# Interface mutations in a minibinder against a YqcC-like protein

The starting design was a 67-residue, three-helix minibinder that laid its third helix across a YqcC-like domain-containing protein from Enterobacterales. All structures and binding outcomes described here were computed, not measured.

Target sequence: MTLHQQVRQRLFDIEQAMRDAEIWQPQPPARAAFDSVEPFCIDTMEAQQWLQWILLPRMHALLDRDAPLPQRFALTPYFEEALPEAQALLQQLRQLDSLLGGEAHD

Starting binder sequence: MARLSSRERRAARLRRIFGGSDEDERRFRERAERLEREGKISSRLARALIKSFRAYVEFRRALAAAA

Folding the sequences together gives this model.
Amino acid sequence: MTLHQQVRQRLFDIEQAMRDAEIWQPQPPARAAFDSVEPFCIDTMEAQQWLQWILLPRMHALLDRDAPLPQRFALTPYFEEALPEAQALLQQLRQLDSLLGGEAHD
Amino acid sequence: MARLSSRERRAARLRRIFGGSDEDERRFRERAERLEREGKISSRLARALIKSFRAYVEFRRALAAAA
Repeated sequence: MTLHQQVRQRLFDIEQAMRDAEIWQPQPPARAAFDSVEPFCIDTMEAQQWLQWILLPRMHALLDRDAPLPQRFALTPYFEEALPEAQALLQQLRQLDSLLGGEAHD
Repeated sequence: MARLSSRERRAARLRRIFGGSDEDERRFRERAERLEREGKISSRLARALIKSFRAYVEFRRALAAAA
């Protein structure tokens, strides 16, 4: 499997884990929430909202364009504190971090 | 190749957006500490945010390069 194929699969597994944990939302936050200047929109979005409405769609778009993916990825520290009870989701995020994390296969 | 030329232009744009990495990291640390002082996030969440800051920056950088 290519890196892009592995990342695509991981994004789908993240979505499924969010649905299984009942934190997947049917409607996005208000438009103003997306104008946040803080990291992870931490002042306007819950962690699961940033994941669902920003990370996942943007990562899928990078894959659709065959664009370079982010490097040195370490999302799990933030999500472990923000969503400590969502352990299945956290396992998927750790795997995504491992694929993109700076211990580069380059 | 057109891809290499486009990559060079995106790289220049990315450098303008994110500047030097140490200064970007310091700015985000100050933001996390401000949110903590204002009571908007816990001390543990502020530290966790700082640990994940690099991932946030690299994500934004990849988006800008693809735009």

At one end of helix 3, binder Arg44 formed a salt bridge with target Glu81. In the middle, binder Leu49 and Tyr56 lay against target Pro39 and Phe40, while binder Ser52 hydrogen-bonded to the target backbone. Farther along, binder Phe59 sat among target Trp50, Ile54, Leu55, Arg58 and Met59.

Each variant was built on and compared with the baseline, the best design up to that point. Residues belong to the binder unless assigned to the target.

## The middle of helix 3 and its surroundings

The variant carrying p.Leu49Phe, p.Arg54Met and p.Ala55Arg was predicted to be a far worse binder. It could not be reliably placed on the target. Leu49 had fitted against target Pro39, Phe40, Ile42 and Tyr78, and Ala55 against target Phe73 and Ala74, so larger side chains may have crowded either site.

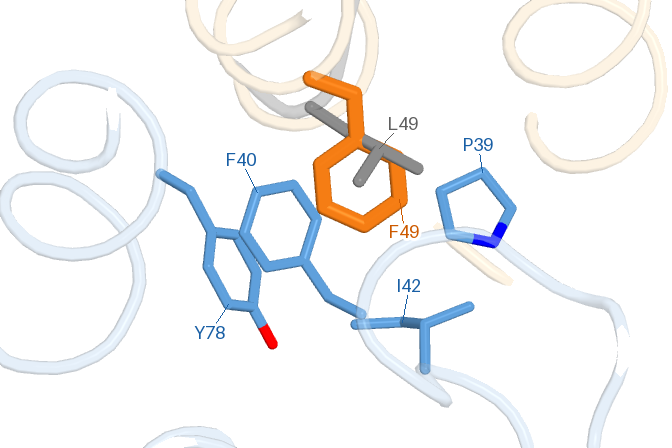
Mutation p.Leu49Phe beside target Pro39, Phe40, Ile42 and Tyr78, with the old side chain gray, the new one orange and target residues blue. Throughout, dashed lines are the polar contacts of just the one model drawn; the discussion ignores those that don't recur across predictions.

Introducing p.Phe28Tyr, p.Leu35Asp and p.Ala48Tyr lowered the predicted affinity. Tyr28 kept the contact with target Pro39, but Asp35 brought a negative charge near target Glu38. Position 48 left target Glu81 for target Phe73, Ala74 and Pro77, and the binder shifted, separating Leu49 from target Ile42 and Tyr78.

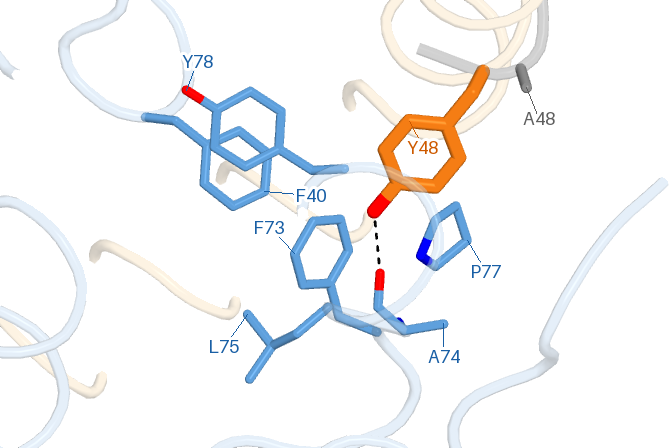
Mutation p.Ala48Tyr near target Phe73, Ala74 and Pro77, with the old binder superposed on the new pose.

The binder with p.Ser52Ala, p.Tyr56Trp and p.Glu58Gln was expected to bind less avidly than the baseline. Trp56 and Gln58 retained their predecessors' contacts. Ala52 still touched target Phe40 but lacked the hydroxyl that had bonded to the backbone of target Ala74, Leu75 and Tyr78, a plausible source of the loss.

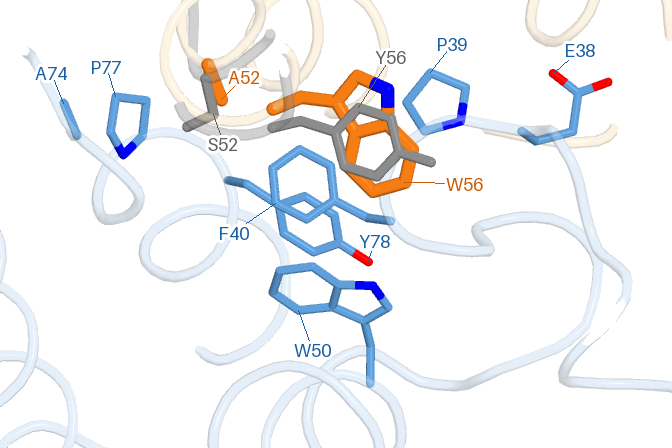
Mutations p.Ser52Ala and p.Tyr56Trp with target Pro39, Phe40, Trp50, Ala74 and Tyr78.

The p.Leu49Lys, p.Arg54Leu and p.Glu58Gln variant was modelled as a much weaker binder than the baseline. No dependable bound arrangement emerged. Arg54 and Glu58 had rested on target Arg72 and Gln71, respectively, but the likelier difficulty was placing a charged lysine in the hydrophobic site of Leu49.

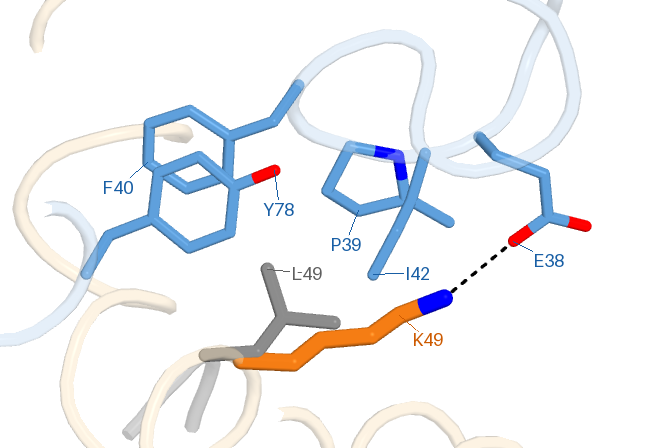
Mutation p.Leu49Lys among target Pro39, Phe40, Ile42 and Tyr78.

Introduced together, p.Arg44His, p.Ser52Val and p.Ala55Phe compromised the computed affinity. His44 lost the salt bridge to target Glu81, and Val52 replaced hydrogen bonds with nonpolar contacts. Phe55 reached target Phe40, Trp50 and Leu55, while Tyr56 lost touch with target Trp50. The added hydrophobic packing apparently did not offset these losses.

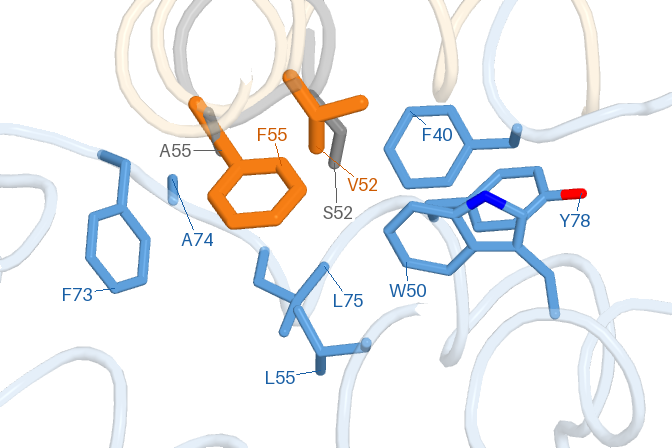
Mutations p.Ser52Val and p.Ala55Phe with target Phe40, Trp50, Phe73 and Leu75.

Following p.Arg31Tyr, p.Ala48Met and p.Ala55Met, predicted binding was reduced. Position 31 exchanged a hydrogen bond to the backbone of target Val37 for packing against target Glu38. Met48 met target Pro77, and Met55 met target Phe40, Phe73 and Leu75. Ser52 lost its bonds to target Leu75 and Tyr78, suggesting that bulkier neighbours disturbed its seating.

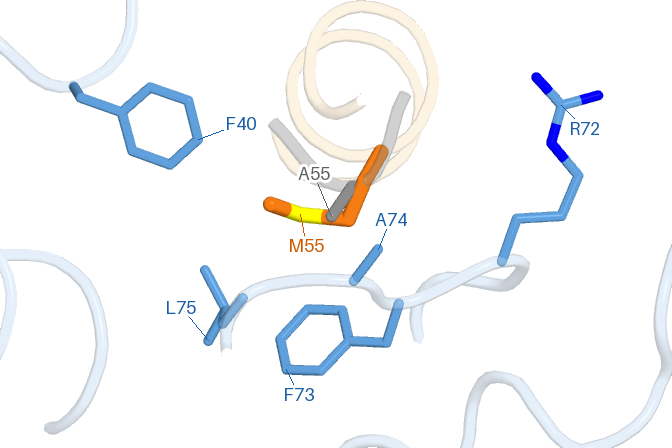
Mutation p.Ala55Met beside target Phe40, Phe73 and Leu75.

## Along helix 3 to the C-terminus

The combination of p.Ser52Asp, p.Ala55Gly and p.Ala67Thr gave what was predicted to be a far worse binder. The pose changed, leaving Asp52 and Gly55 only grazing target Phe73, while Thr67 met target Arg58. Unlike serine, charged aspartate cannot donate a hydrogen bond to a backbone carbonyl, which may have helped dislodge the helix.

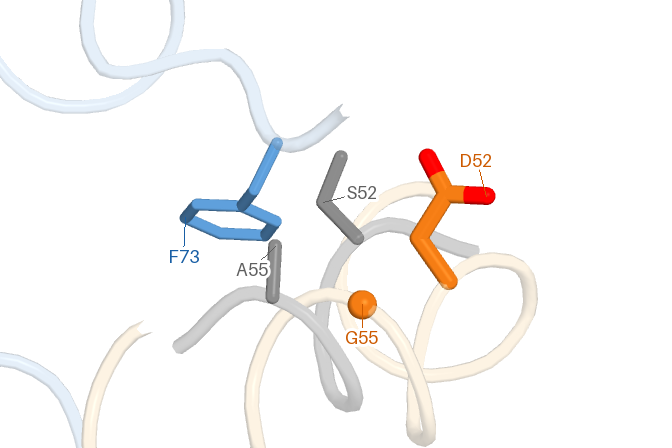
Mutations p.Ser52Asp and p.Ala55Gly near target Phe73, with the old binder superposed on the new pose.

Introducing p.Leu49Val, p.Phe59Val and p.Ala62Met sharply lowered the modelled affinity. The complex was too uncertain to assign new contacts. The shorter valines may have underfilled the hydrophobic sites of Leu49 and Phe59, and methionine may have been too large where Ala62 had met target Pro70.

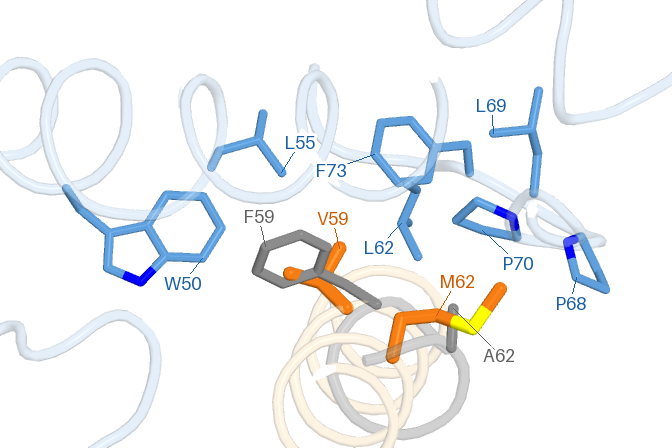
Mutations p.Phe59Val and p.Ala62Met with target Trp50, Leu55, Leu62 and Pro70.

The binder with p.Ala2Pro, p.Phe28Tyr and p.Ala48Gly was expected to bind more avidly, and it replaced the starting design as the baseline. Pro2 made no persistent target contact, and Tyr28 stayed on target Pro39. Whereas Ala48 had touched target Glu81, Gly48 formed a backbone-to-backbone hydrogen bond with target Tyr78, and Phe59 gained target Pro70. Removing the methyl group may have allowed a closer approach, although that mutation was not tested alone.

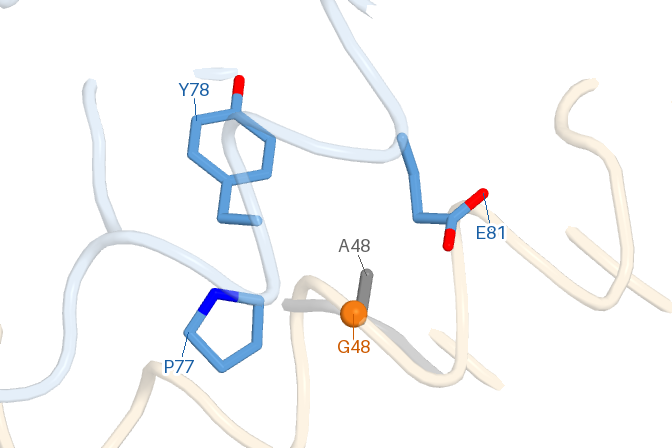
Mutation p.Ala48Gly beside target Pro77, Tyr78 and Glu81.

The p.Leu35Val, p.Arg54Glu and p.Leu63Ile variant was computed to be a weaker binder than this baseline. Glu54 turned a like-charge pairing with target Arg72 into a salt bridge, and Ile63 kept target Arg58 and Leu62. Position 35 lost a marginal contact with target Ile42, and Phe59 lost target Pro70. These changes did not clearly explain the outcome.

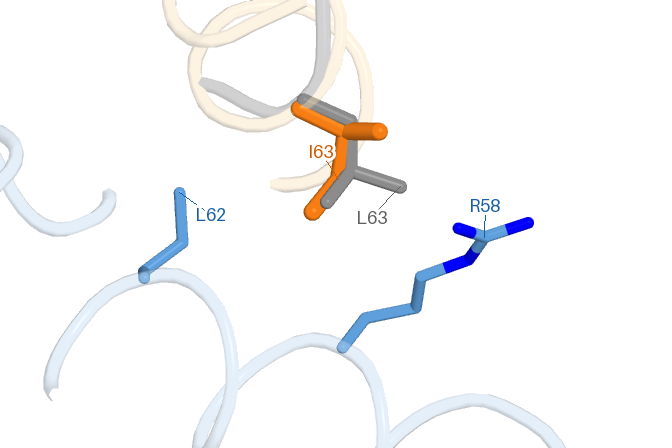
Mutation p.Leu63Ile beside target Arg58 and Leu62.

Placed in the binder, p.Leu45Asn, p.Leu49His and p.Ala62Arg severely compromised the predicted affinity. No credible pose remained. Leu45 had lain against target Tyr78, Glu81 and Ala82, Leu49 against target Phe40, Ile42 and Tyr78, and Ala62 against target Pro70. Polar or charged replacements probably suited these largely nonpolar surfaces poorly.

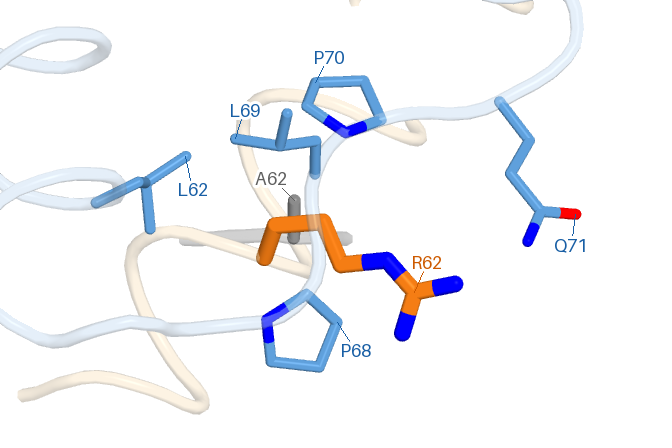
Mutation p.Ala62Arg near target Leu62, Pro68 and Pro70.

Following p.Gly48Glu, p.Ser52Gln and p.Ala66Thr, modelled binding was greatly reduced. Glu48 touched target Pro77 instead of bonding to target Tyr78, and Gln52 kept only target Ala74 as a hydrogen-bond partner. The binder moved, perhaps to accommodate the longer side chains. Thr66 gained a hydrogen bond to target Arg58, but Leu49 left target Ile42 and Tyr78.

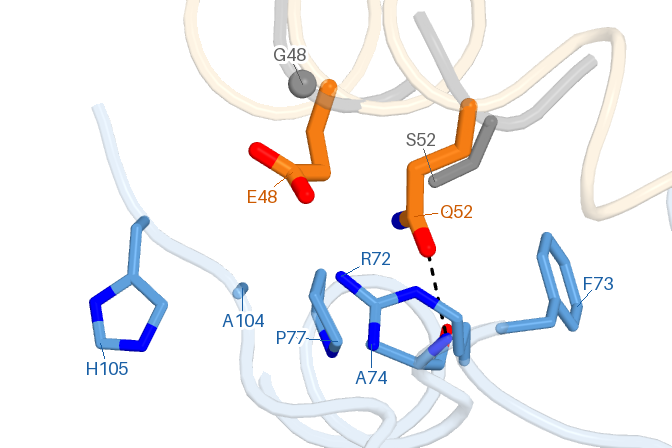
Mutations p.Ser52Gln and p.Gly48Glu near target Phe73, Ala74 and Pro77, with the old binder superposed on the new pose.

## The target loops and the facing helices

The variant carrying p.Ala12Glu, p.Ala32Met and p.Phe53Tyr was predicted to be a better binder and became the baseline. None of the replaced residues had steadily touched the target, nor did Glu12. Met32 now reached target Ile42 and Tyr53 reached target Pro39, although Tyr56 lost target Trp50. Broader coverage of the target loop bearing Pro39 and Ile42 plausibly accounted for the gain.

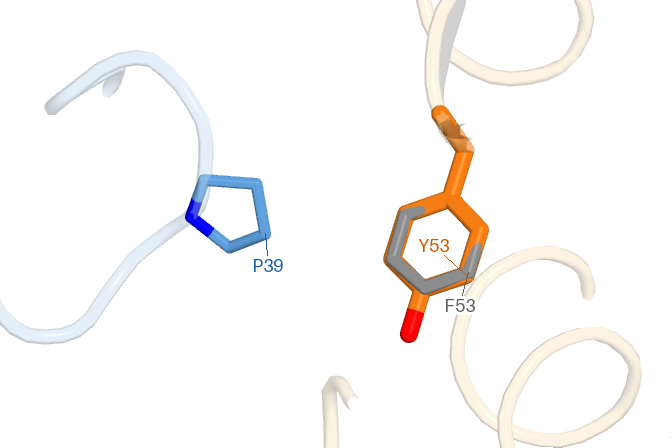
Mutation p.Phe53Tyr beside target Pro39.

Introducing p.Arg54Met, p.Arg61Val and p.Ala65Leu raised the computed affinity, and these mutations joined the baseline. Both arginines had been close to target Arg72. Met54 only brushed that residue, and Val61 and Leu65 made no lasting target contact. Relief of charge repulsion may have outweighed the loss of packing between Leu45 and target Glu81 and between Phe59 and target Pro70.

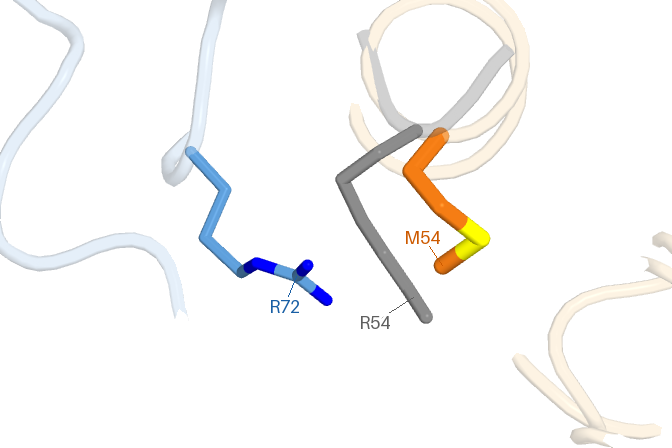
Mutation p.Arg54Met beside target Arg72.

The binder with p.Arg31Ile, p.Glu58Arg and p.Ala66Thr was expected to bind far less avidly than the baseline. Ile31 gave up the salt bridge that Arg31 had by then formed with target Glu38, and Met32 lost target Ile42. Position 58 left target Gln71 and put a positive charge beside target Arg72. The poorer electrostatics probably outweighed the new packing of Thr66 against target Leu62 and Ala67.

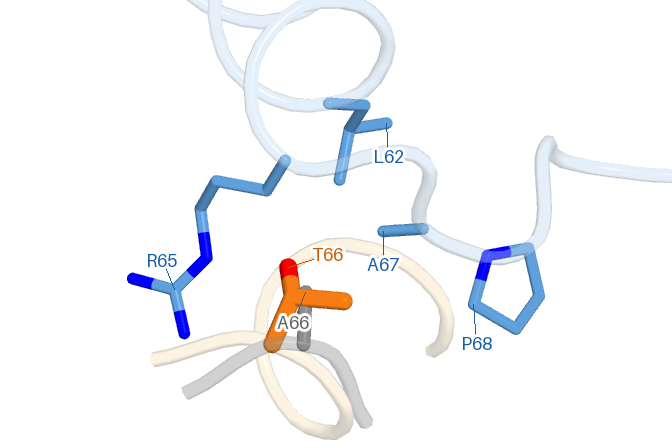
Mutation p.Ala66Thr among target Leu62, Arg65, Ala67 and Pro68.

The p.Leu45Ile, p.Gly48Tyr and p.Tyr56Val variant was modelled as a much weaker binder than the baseline. In a displaced pose, Ile45 traded target Ala82 for target Glu81, and position 56 left target Pro39 and Phe40 for target Phe73. Tyr48 engaged target Phe73, Ala74 and Pro77, whereas glycine had only skimmed the surface. The earlier Tyr48 variant had also shifted, suggesting too little room for a ring here.

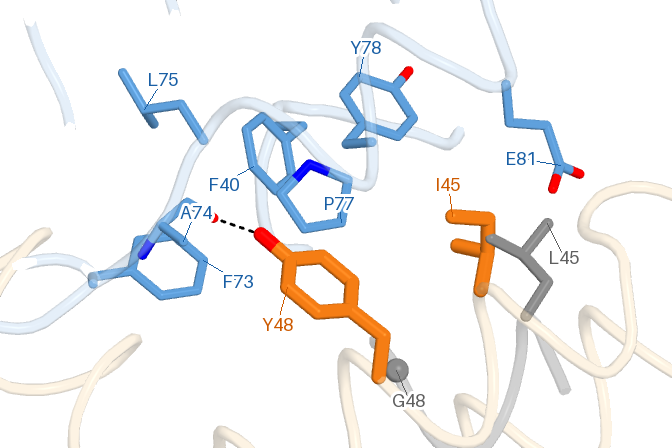
Mutations p.Gly48Tyr and p.Leu45Ile near target Phe73, Pro77, Tyr78 and Glu81, with the old binder superposed on the new pose.

## The whole interface

The best design carried p.Ala2Pro, p.Ala12Glu, p.Phe28Tyr, p.Ala32Met, p.Ala48Gly, p.Phe53Tyr, p.Arg54Met, p.Arg61Val and p.Ala65Leu. It was predicted to bind far better than the starting design, with a confidently modelled interface.

Final binder sequence: MPRLSSRERRAERLRRIFGGSDEDERRYRERMERLEREGKISSRLARGLIKSYMAYVEFRVALALAA

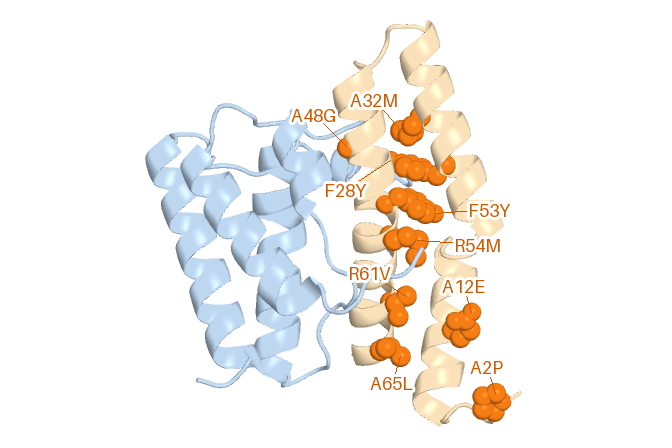
The final complex, with the target pale blue, the binder pale orange and side chains that differ from the start as orange spheres.

Because mutations came in groups, preferences at single positions remained inferences. The predictions favored an interface carried by helix 3, with hydrophobic Leu45 and Leu49, aromatic Tyr56 and Phe59, and the small hydroxyl side chain of Ser52 bonded to the target backbone. They also favored glycine at position 48 and alanine at 55 and 62, where the helix ran close to the target.

Around this core, the predictions favored Tyr28, Met32 and Tyr53 against target Pro39 and Ile42, with Arg31 and Arg44 opposite target Glu38 and Glu81, and neutral residues at binder positions 54 and 61. They argued against positive charge near target Arg72, replacement of Leu49 or Ser52, and added bulk at binder positions 48, 55 and 62, even where a larger side chain made new contacts.